A binder for this site on Osmotically-inducible protein Y, from Planctomycetota, has to satisfy a chemically mixed surface. Aromatic rings lie close to polar and charged groups along a helix and its neighbouring loops, and any polar group that binding takes out of water needs a new partner.

The target sequence, which may be one domain of the protein: MQEMTAIASNVHQALSTSPHFPGRHVEVEDSEGRVVLKGRVGSYFHKQMAQETVRRLDGVHEVENQLEVDWR

The starting design, a 79-residue minibinder: SNLTPDEVYRSALMAIVDAMEDEPEKLTVKIIKRVFLEELKRLGLRFKDYEFLLENMIFNSPGVKSWVIEVVEERRAAQ

This is the structural model for those sequences.
Amino acid sequence: MQEMTAIASNVHQALSTSPHFPGRHVEVEDSEGRVVLKGRVGSYFHKQMAQETVRRLDGVHEVENQLEVDWR
Amino acid sequence: SNLTPDEVYRSALMAIVDAMEDEPEKLTVKIIKRVFLEELKRLGLRFKDYEFLLENMIFNSPGVKSWVIEVVEERRAAQ
């Protein structure tokens, strides 16, 4: 049975409440503090804001930002 | 190896934070452009190859300003 980790839950909450990241449906994978972000965003700014929001969270040691930028 | 668009974009954002450390609320599009161009020069990169990133940053300039203000405030609180 696959369960969401505490880190993945914190990531979802941080992204959903961030004033700098308007994206909604970001997929989050966590393996012992290595966080992978997947999904689509509308700009490089928002992709970077997702990364900056996540990398400062407790227990996050590495962020692999796989968000795809849909910019012209 | 080379720098990805993501790495260049982040490097430029951090250069803006550094440039605006004293008065982040005064960030303007002119300053964003100046600092972005200076950062490309520092990295040995051609503007022609990265112009789309500057366009993206300017399009999001209100968000960039808000974020820069937050980062500077966090740095001050951590001192």

Nothing here is measured; all structures and outcomes come from a structure prediction model. Each mutant is made from and compared with the template, the best design so far. The starting design meets the target with helices 1 and 3.

## Mutant 1: D6N, Y9K, E55D, E70R

Of the two, the template and this mutant, the template is predicted to bind far better. The model cannot place the mutant with confidence. In the template, binder Asp6 and Glu55 form salt bridges with target Lys47 and Arg72, and binder Glu70 hydrogen-bonds to target His20. Binder Tyr9 lies against target Tyr44 and Phe45 and hydrogen-bonds to the latter's backbone. With all four changed, no single swap can be blamed.

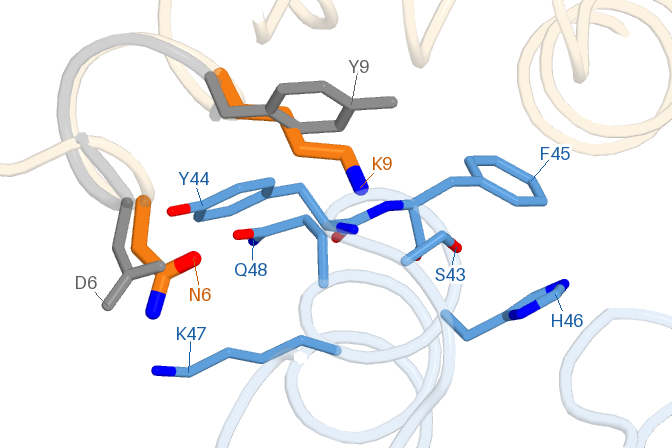
Y9K and D6N, overlaid on the template's pose near target Tyr44, Phe45 and Lys47, with old side chains gray, new ones orange and target residues blue. Dashes in these pictures mark polar contacts in a single prediction; the text counts only contacts that most of the models share.

## Mutant 2: Y9D

Y9D is classed as strongly affinity-reducing in the prediction. No reliable pose emerges. Aspartate is short and charged, and probably cannot replace the broad surface that the binder's tyrosine offers to target Tyr44 and Phe45.

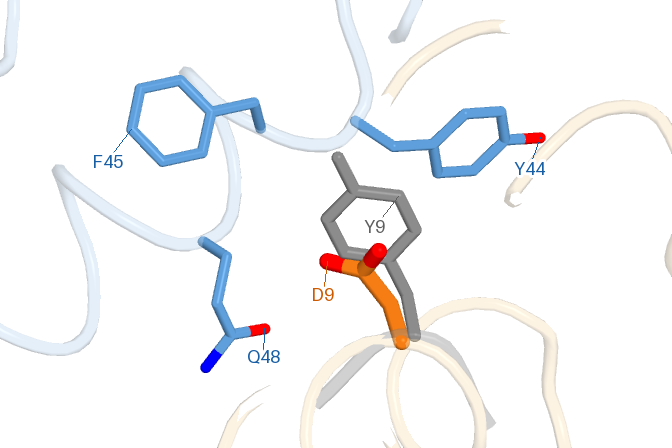
Y9D, overlaid on the template's pose beside target Tyr44, Phe45 and Gln48.

## Mutant 3: Y9W

The short version for Y9W: likely much worse binding. Again the placement is uncertain. Tryptophan is aromatic, but it is bulkier than tyrosine and lacks its hydroxyl. Together with Y9D, this suggests that the space beside target Tyr44 and Phe45 suits tyrosine's particular shape and hydrogen bonding.

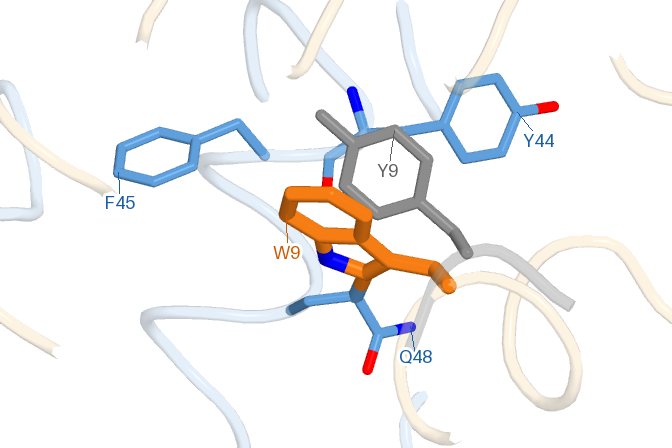
Y9W beside target Tyr44, Phe45 and Gln48.

## Mutant 4: N56D

Between the template and the N56D mutant, the better predicted binder is the mutant. Binder Asn56, in helix 3, rests against target Ser43, Tyr44 and Trp71 and hydrogen-bonds to the backbone of Tyr44 and Phe45. Aspartate keeps all of this except the Trp71 contact.

Tyr44 and Phe45 begin a target helix. The first turn of a helix has unpaired backbone NH groups and a partial positive charge, so a carboxylate plausibly caps it better than a neutral amide does. This mutant becomes the template.

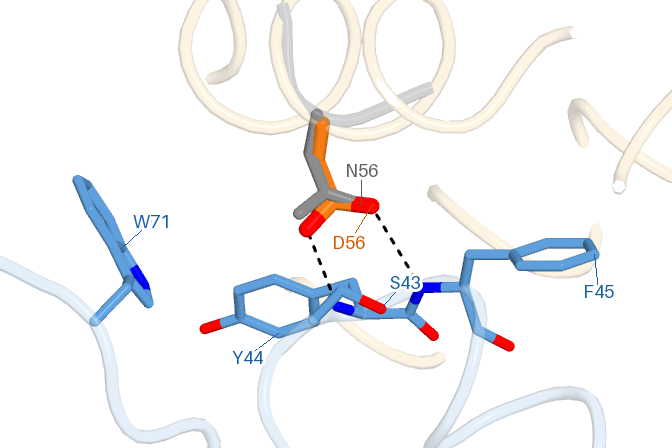
N56D with target Ser43, Tyr44, Phe45 and Trp71.

## Mutant 5: D56K

D56K falls in the affinity-reducing class, with a large predicted loss. The model finds no convincing complex. Lysine cannot accept the hydrogen bonds that binder Asp56 takes from the target backbone, and its positive charge is probably unwelcome at the start of a helix.

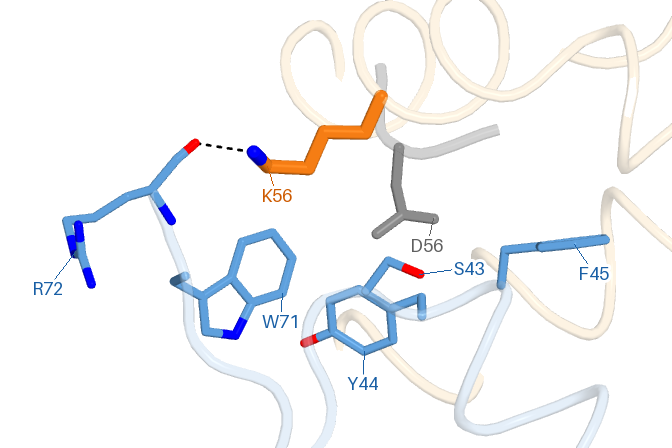
D56K near target Ser43, Tyr44, Phe45, Trp71 and Arg72.

## Mutant 6: P5K, E38K, L45V, V64I

In short, these four swaps likely leave binding unchanged. Binder Lys5 touches target Tyr44 as proline does, and binder Ile64 meets target Phe45 as valine does. Binder positions 38, in helix 2, and 45, in a loop, have no lasting target contact before or after. The template stays.

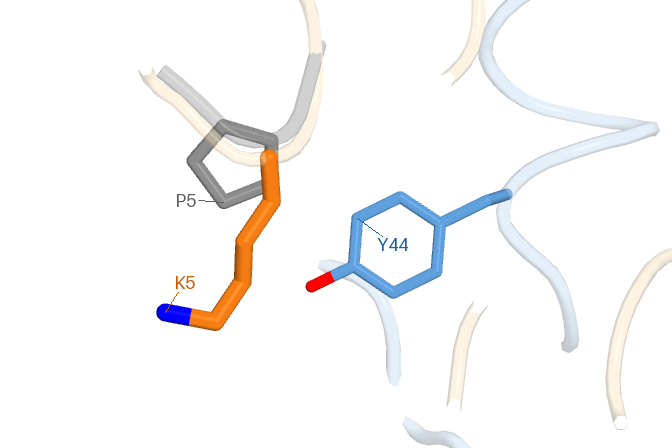
P5K beside target Tyr44.

## Mutant 7: F52L

Of the template and the F52L mutant, neither is predicted to be the better binder. In the template, binder Phe52 lies against target Tyr44 and Trp71, whereas leucine only grazes Trp71. The ring's contacts thus appear dispensable, although the swap brings no gain and is not kept.

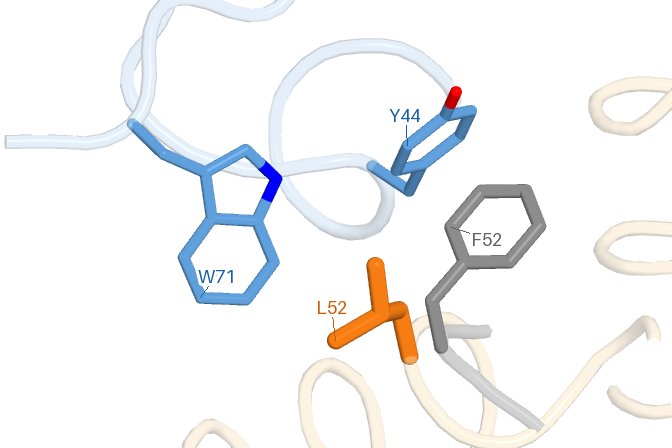
F52L with target Tyr44 and Trp71.

## Mutant 8: N60H

The predicted classification of N60H is affinity-neutral. Binder Asn60 rests on target Phe45. Histidine keeps that contact and also reaches target Ser43, forming a hydrogen bond. A new hydrogen bond need not help, perhaps because both partners must give up water to make it. The template keeps asparagine.

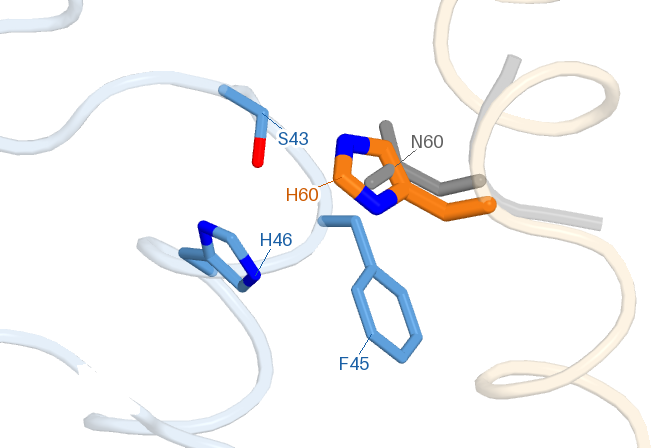
N60H with target Ser43, Phe45 and His46.

## Mutant 9: L13K

For L13K, the short answer is likely worse binding. Binder Leu13, in helix 1, sits against target Gln48, and lysine touches both Gln48 and Met49. Nearby, binder Asp6 gains a backbone hydrogen bond with Gln48, while binder Arg10 loses its contact with that residue. The contacts give no clear explanation, but partly burying a charge in place of leucine may be costly.

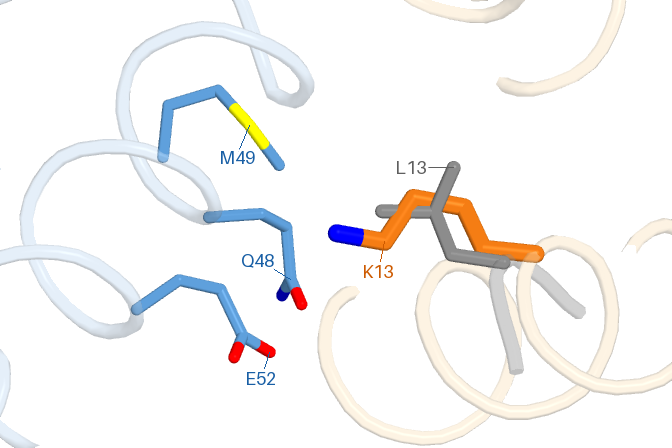
L13K with target Gln48, Met49 and Glu52.

## Mutant 10: D6S, L13I, E55V, E74R

Neither this mutant nor the template comes out ahead in predicted binding. Binder Ser6 hydrogen-bonds to target Lys47 in place of aspartate's salt bridge, and binder Ile13 touches target Phe45 where leucine touches Gln48. Binder position 55 has no stable contact in either design. Binder Arg74 lies against target Arg56, replacing a salt bridge with neighbouring like charges.

The lost salt bridges may matter little, or gains and losses may cancel. None of these swaps is retained.

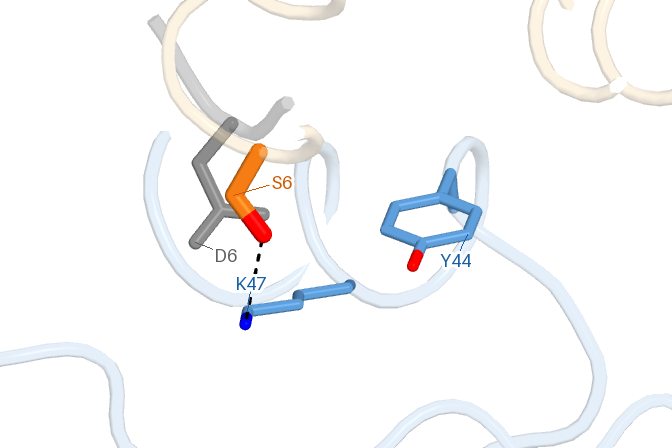
D6S with target Tyr44 and Lys47.

## Mutant 11: D56I

The model puts D56I among the strongly affinity-reducing swaps. It gives no dependable pose. An isoleucine side chain offers no acceptor to the backbone of target Tyr44 and Phe45. Aspartate and asparagine both accept hydrogen bonds, while lysine and isoleucine do not, which points to that ability as the requirement at binder position 56.

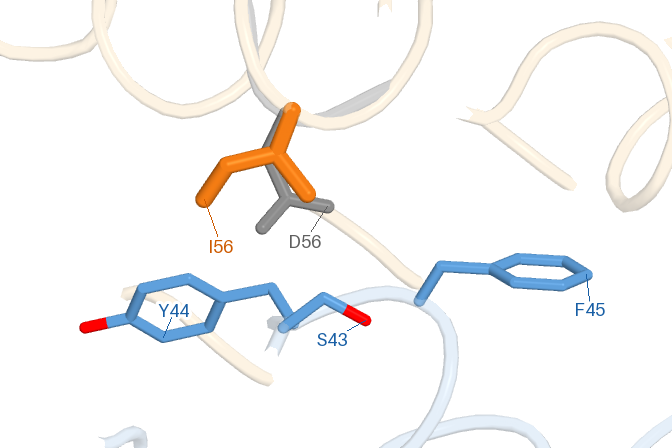
D56I, overlaid on the template's pose beside target Ser43, Tyr44 and Phe45.

## Mutant 12: L53A

Briefly, L53A is expected to weaken binding. Binder Leu53 presses against target Tyr44, which alanine scarcely reaches. Binder Asp6 gains a backbone hydrogen bond with target Gln48, but this apparently does not make up for the lost nonpolar cover on the ring.

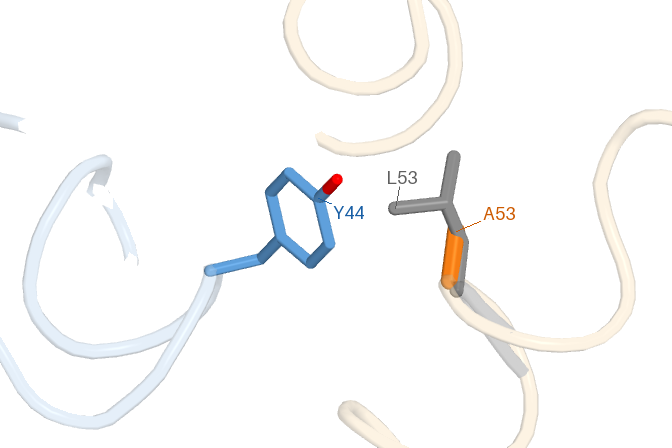
L53A beside target Tyr44.

## Mutant 13: D6A, R10G, M14W, V64I

Of the two, the template and this mutant, the mutant is the better predicted binder. Binder Ala6 gives up the salt bridge with target Lys47, but still touches that residue and now meets Tyr44 too. Binder Arg10 lies on target Gln48 and pairs with Glu52, close to the like charge of Arg55. Glycine removes both the pairing and the possible repulsion, and only brushes Gln48.

One turn along helix 1, binder Met14 has no steady partner, whereas Trp14 packs against target Glu52 and hydrogen-bonds to it. Binder Ile64 keeps valine's contact with target Phe45, and binder Glu70 gains a salt bridge with target Arg56. Glycine may make room for the tryptophan, but no swap is tested alone, so the credit belongs to the set. All four pass into the new template.

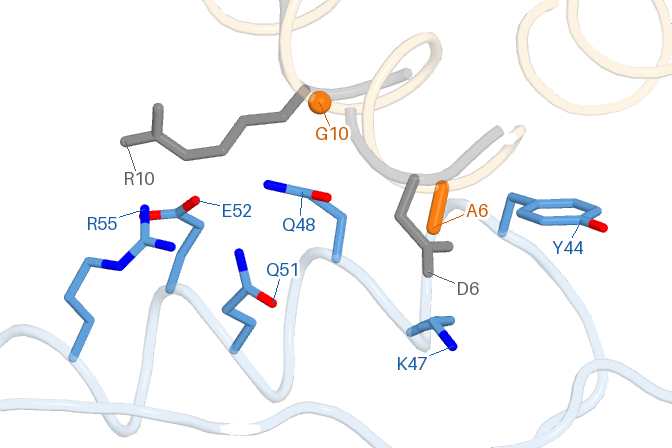
D6A and R10G near target Tyr44, Lys47, Gln48, Glu52 and Arg55.

## Mutant 14: P5V, L53W, F59Q, G63I

This mutant is classed as affinity-reducing, and the predicted loss is large. Its position on the target is unresolved. In the template, binder Pro5 and Leu53 touch target Tyr44, binder Phe59 has no regular partner, and binder Gly63 lightly contacts target His20 and Phe45. Larger side chains at 53 or 63 could crowd the interface, but the effects cannot be separated.

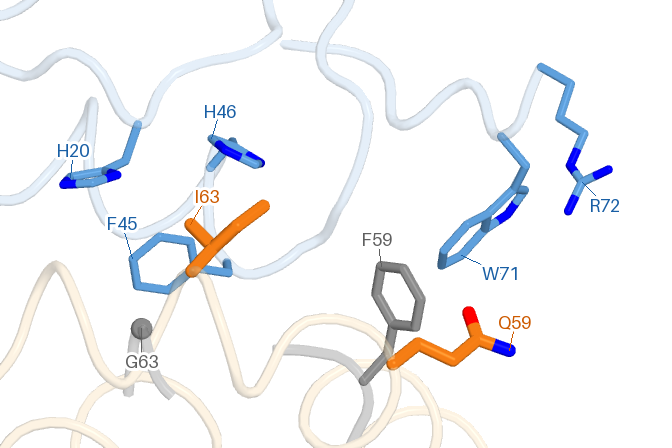
G63I and F59Q near target His20, Phe45, His46 and Trp71.

## Mutant 15: Y9R, L13F, L53M, S66Q

The short version for this set: likely far weaker binding. No trustworthy complex is predicted. The swaps replace binder Tyr9 and Leu53 at target Tyr44, binder Leu13 at target Gln48, and binder Ser66, which just skims target His20. Losing Tyr9 could be enough, given the single swaps at that position, although the others may contribute.

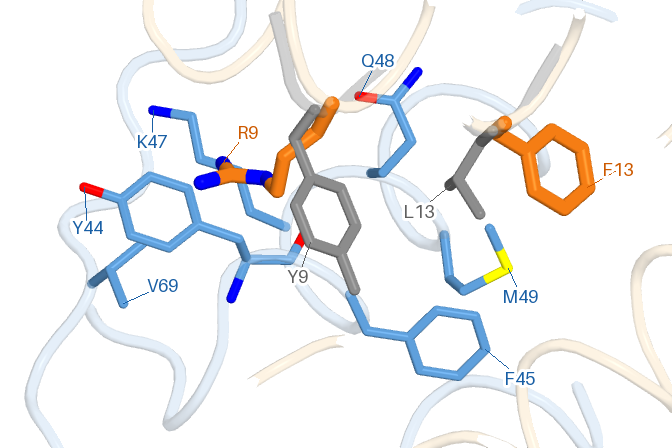
Y9R and L13F, overlaid on the template's pose near target Tyr44, Phe45, Gln48 and Met49.

## Mutant 16: L53H

Between the template and the L53H mutant, the model favors the template as the better binder. Histidine still lies against target Tyr44, but binder Ala6 loses its contact with that ring. Since alanine at position 53 also fares worse, the site seems to need both leucine's size and its nonpolar character.

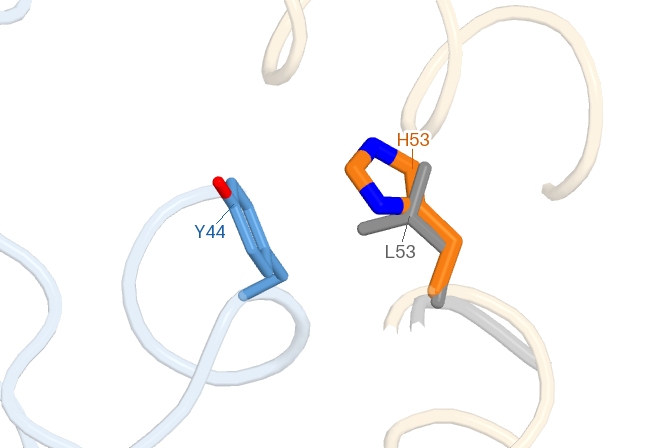
L53H beside target Tyr44.

## Mutant 17: Y50R

Y50R is predicted to be affinity-neutral. Neither tyrosine nor arginine at binder position 50, in helix 3, makes lasting contact with the target, which probably explains why so different a side chain is tolerated. The template is unchanged.

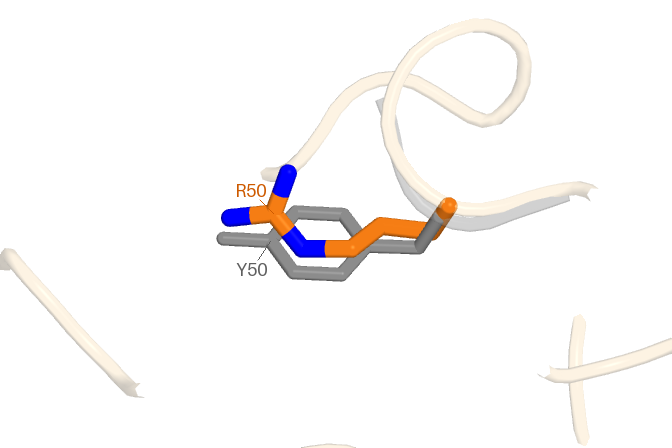
Y50R, with no target residue close enough to be drawn.

## What the target wants

The best design is mutant 13, which carries D6A, R10G, M14W, N56D and V64I. It is predicted to bind far better than the starting design, and its interface is modelled with confidence.

Its sequence: SNLTPAEVYGSALWAIVDAMEDEPEKLTVKIIKRVFLEELKRLGLRFKDYEFLLEDMIFNSPGIKSWVIEVVEERRAAQ

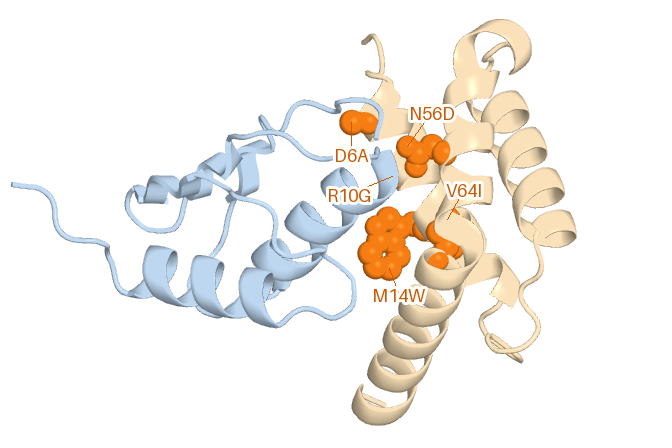
The final complex, with the target pale blue, the binder pale orange and side chains that differ from the start as orange spheres.

The predictions favor a binder built around target Tyr44 and Phe45. It has a small hydrogen-bond acceptor at position 56, preferably aspartate, facing their backbone, tyrosine at 9 against both rings, and leucine at 53 against Tyr44. Leucine at binder position 13, beside target Gln48, is preferred to lysine.

Farther out, the predictions favor binder Ala6, Gly10, Trp14 and Ile64 as a group, with Trp14 engaging target Glu52. Binder Trp67 covers target His20, Met49 and Glu52, though its importance is untested. Binder positions 50, 52 and 60 tolerate the single swaps tried, and outlying salt bridges appear negotiable. The changes to avoid are replacing binder Tyr9, putting a positive or purely nonpolar side chain at 56, and making position 53 much smaller or more polar.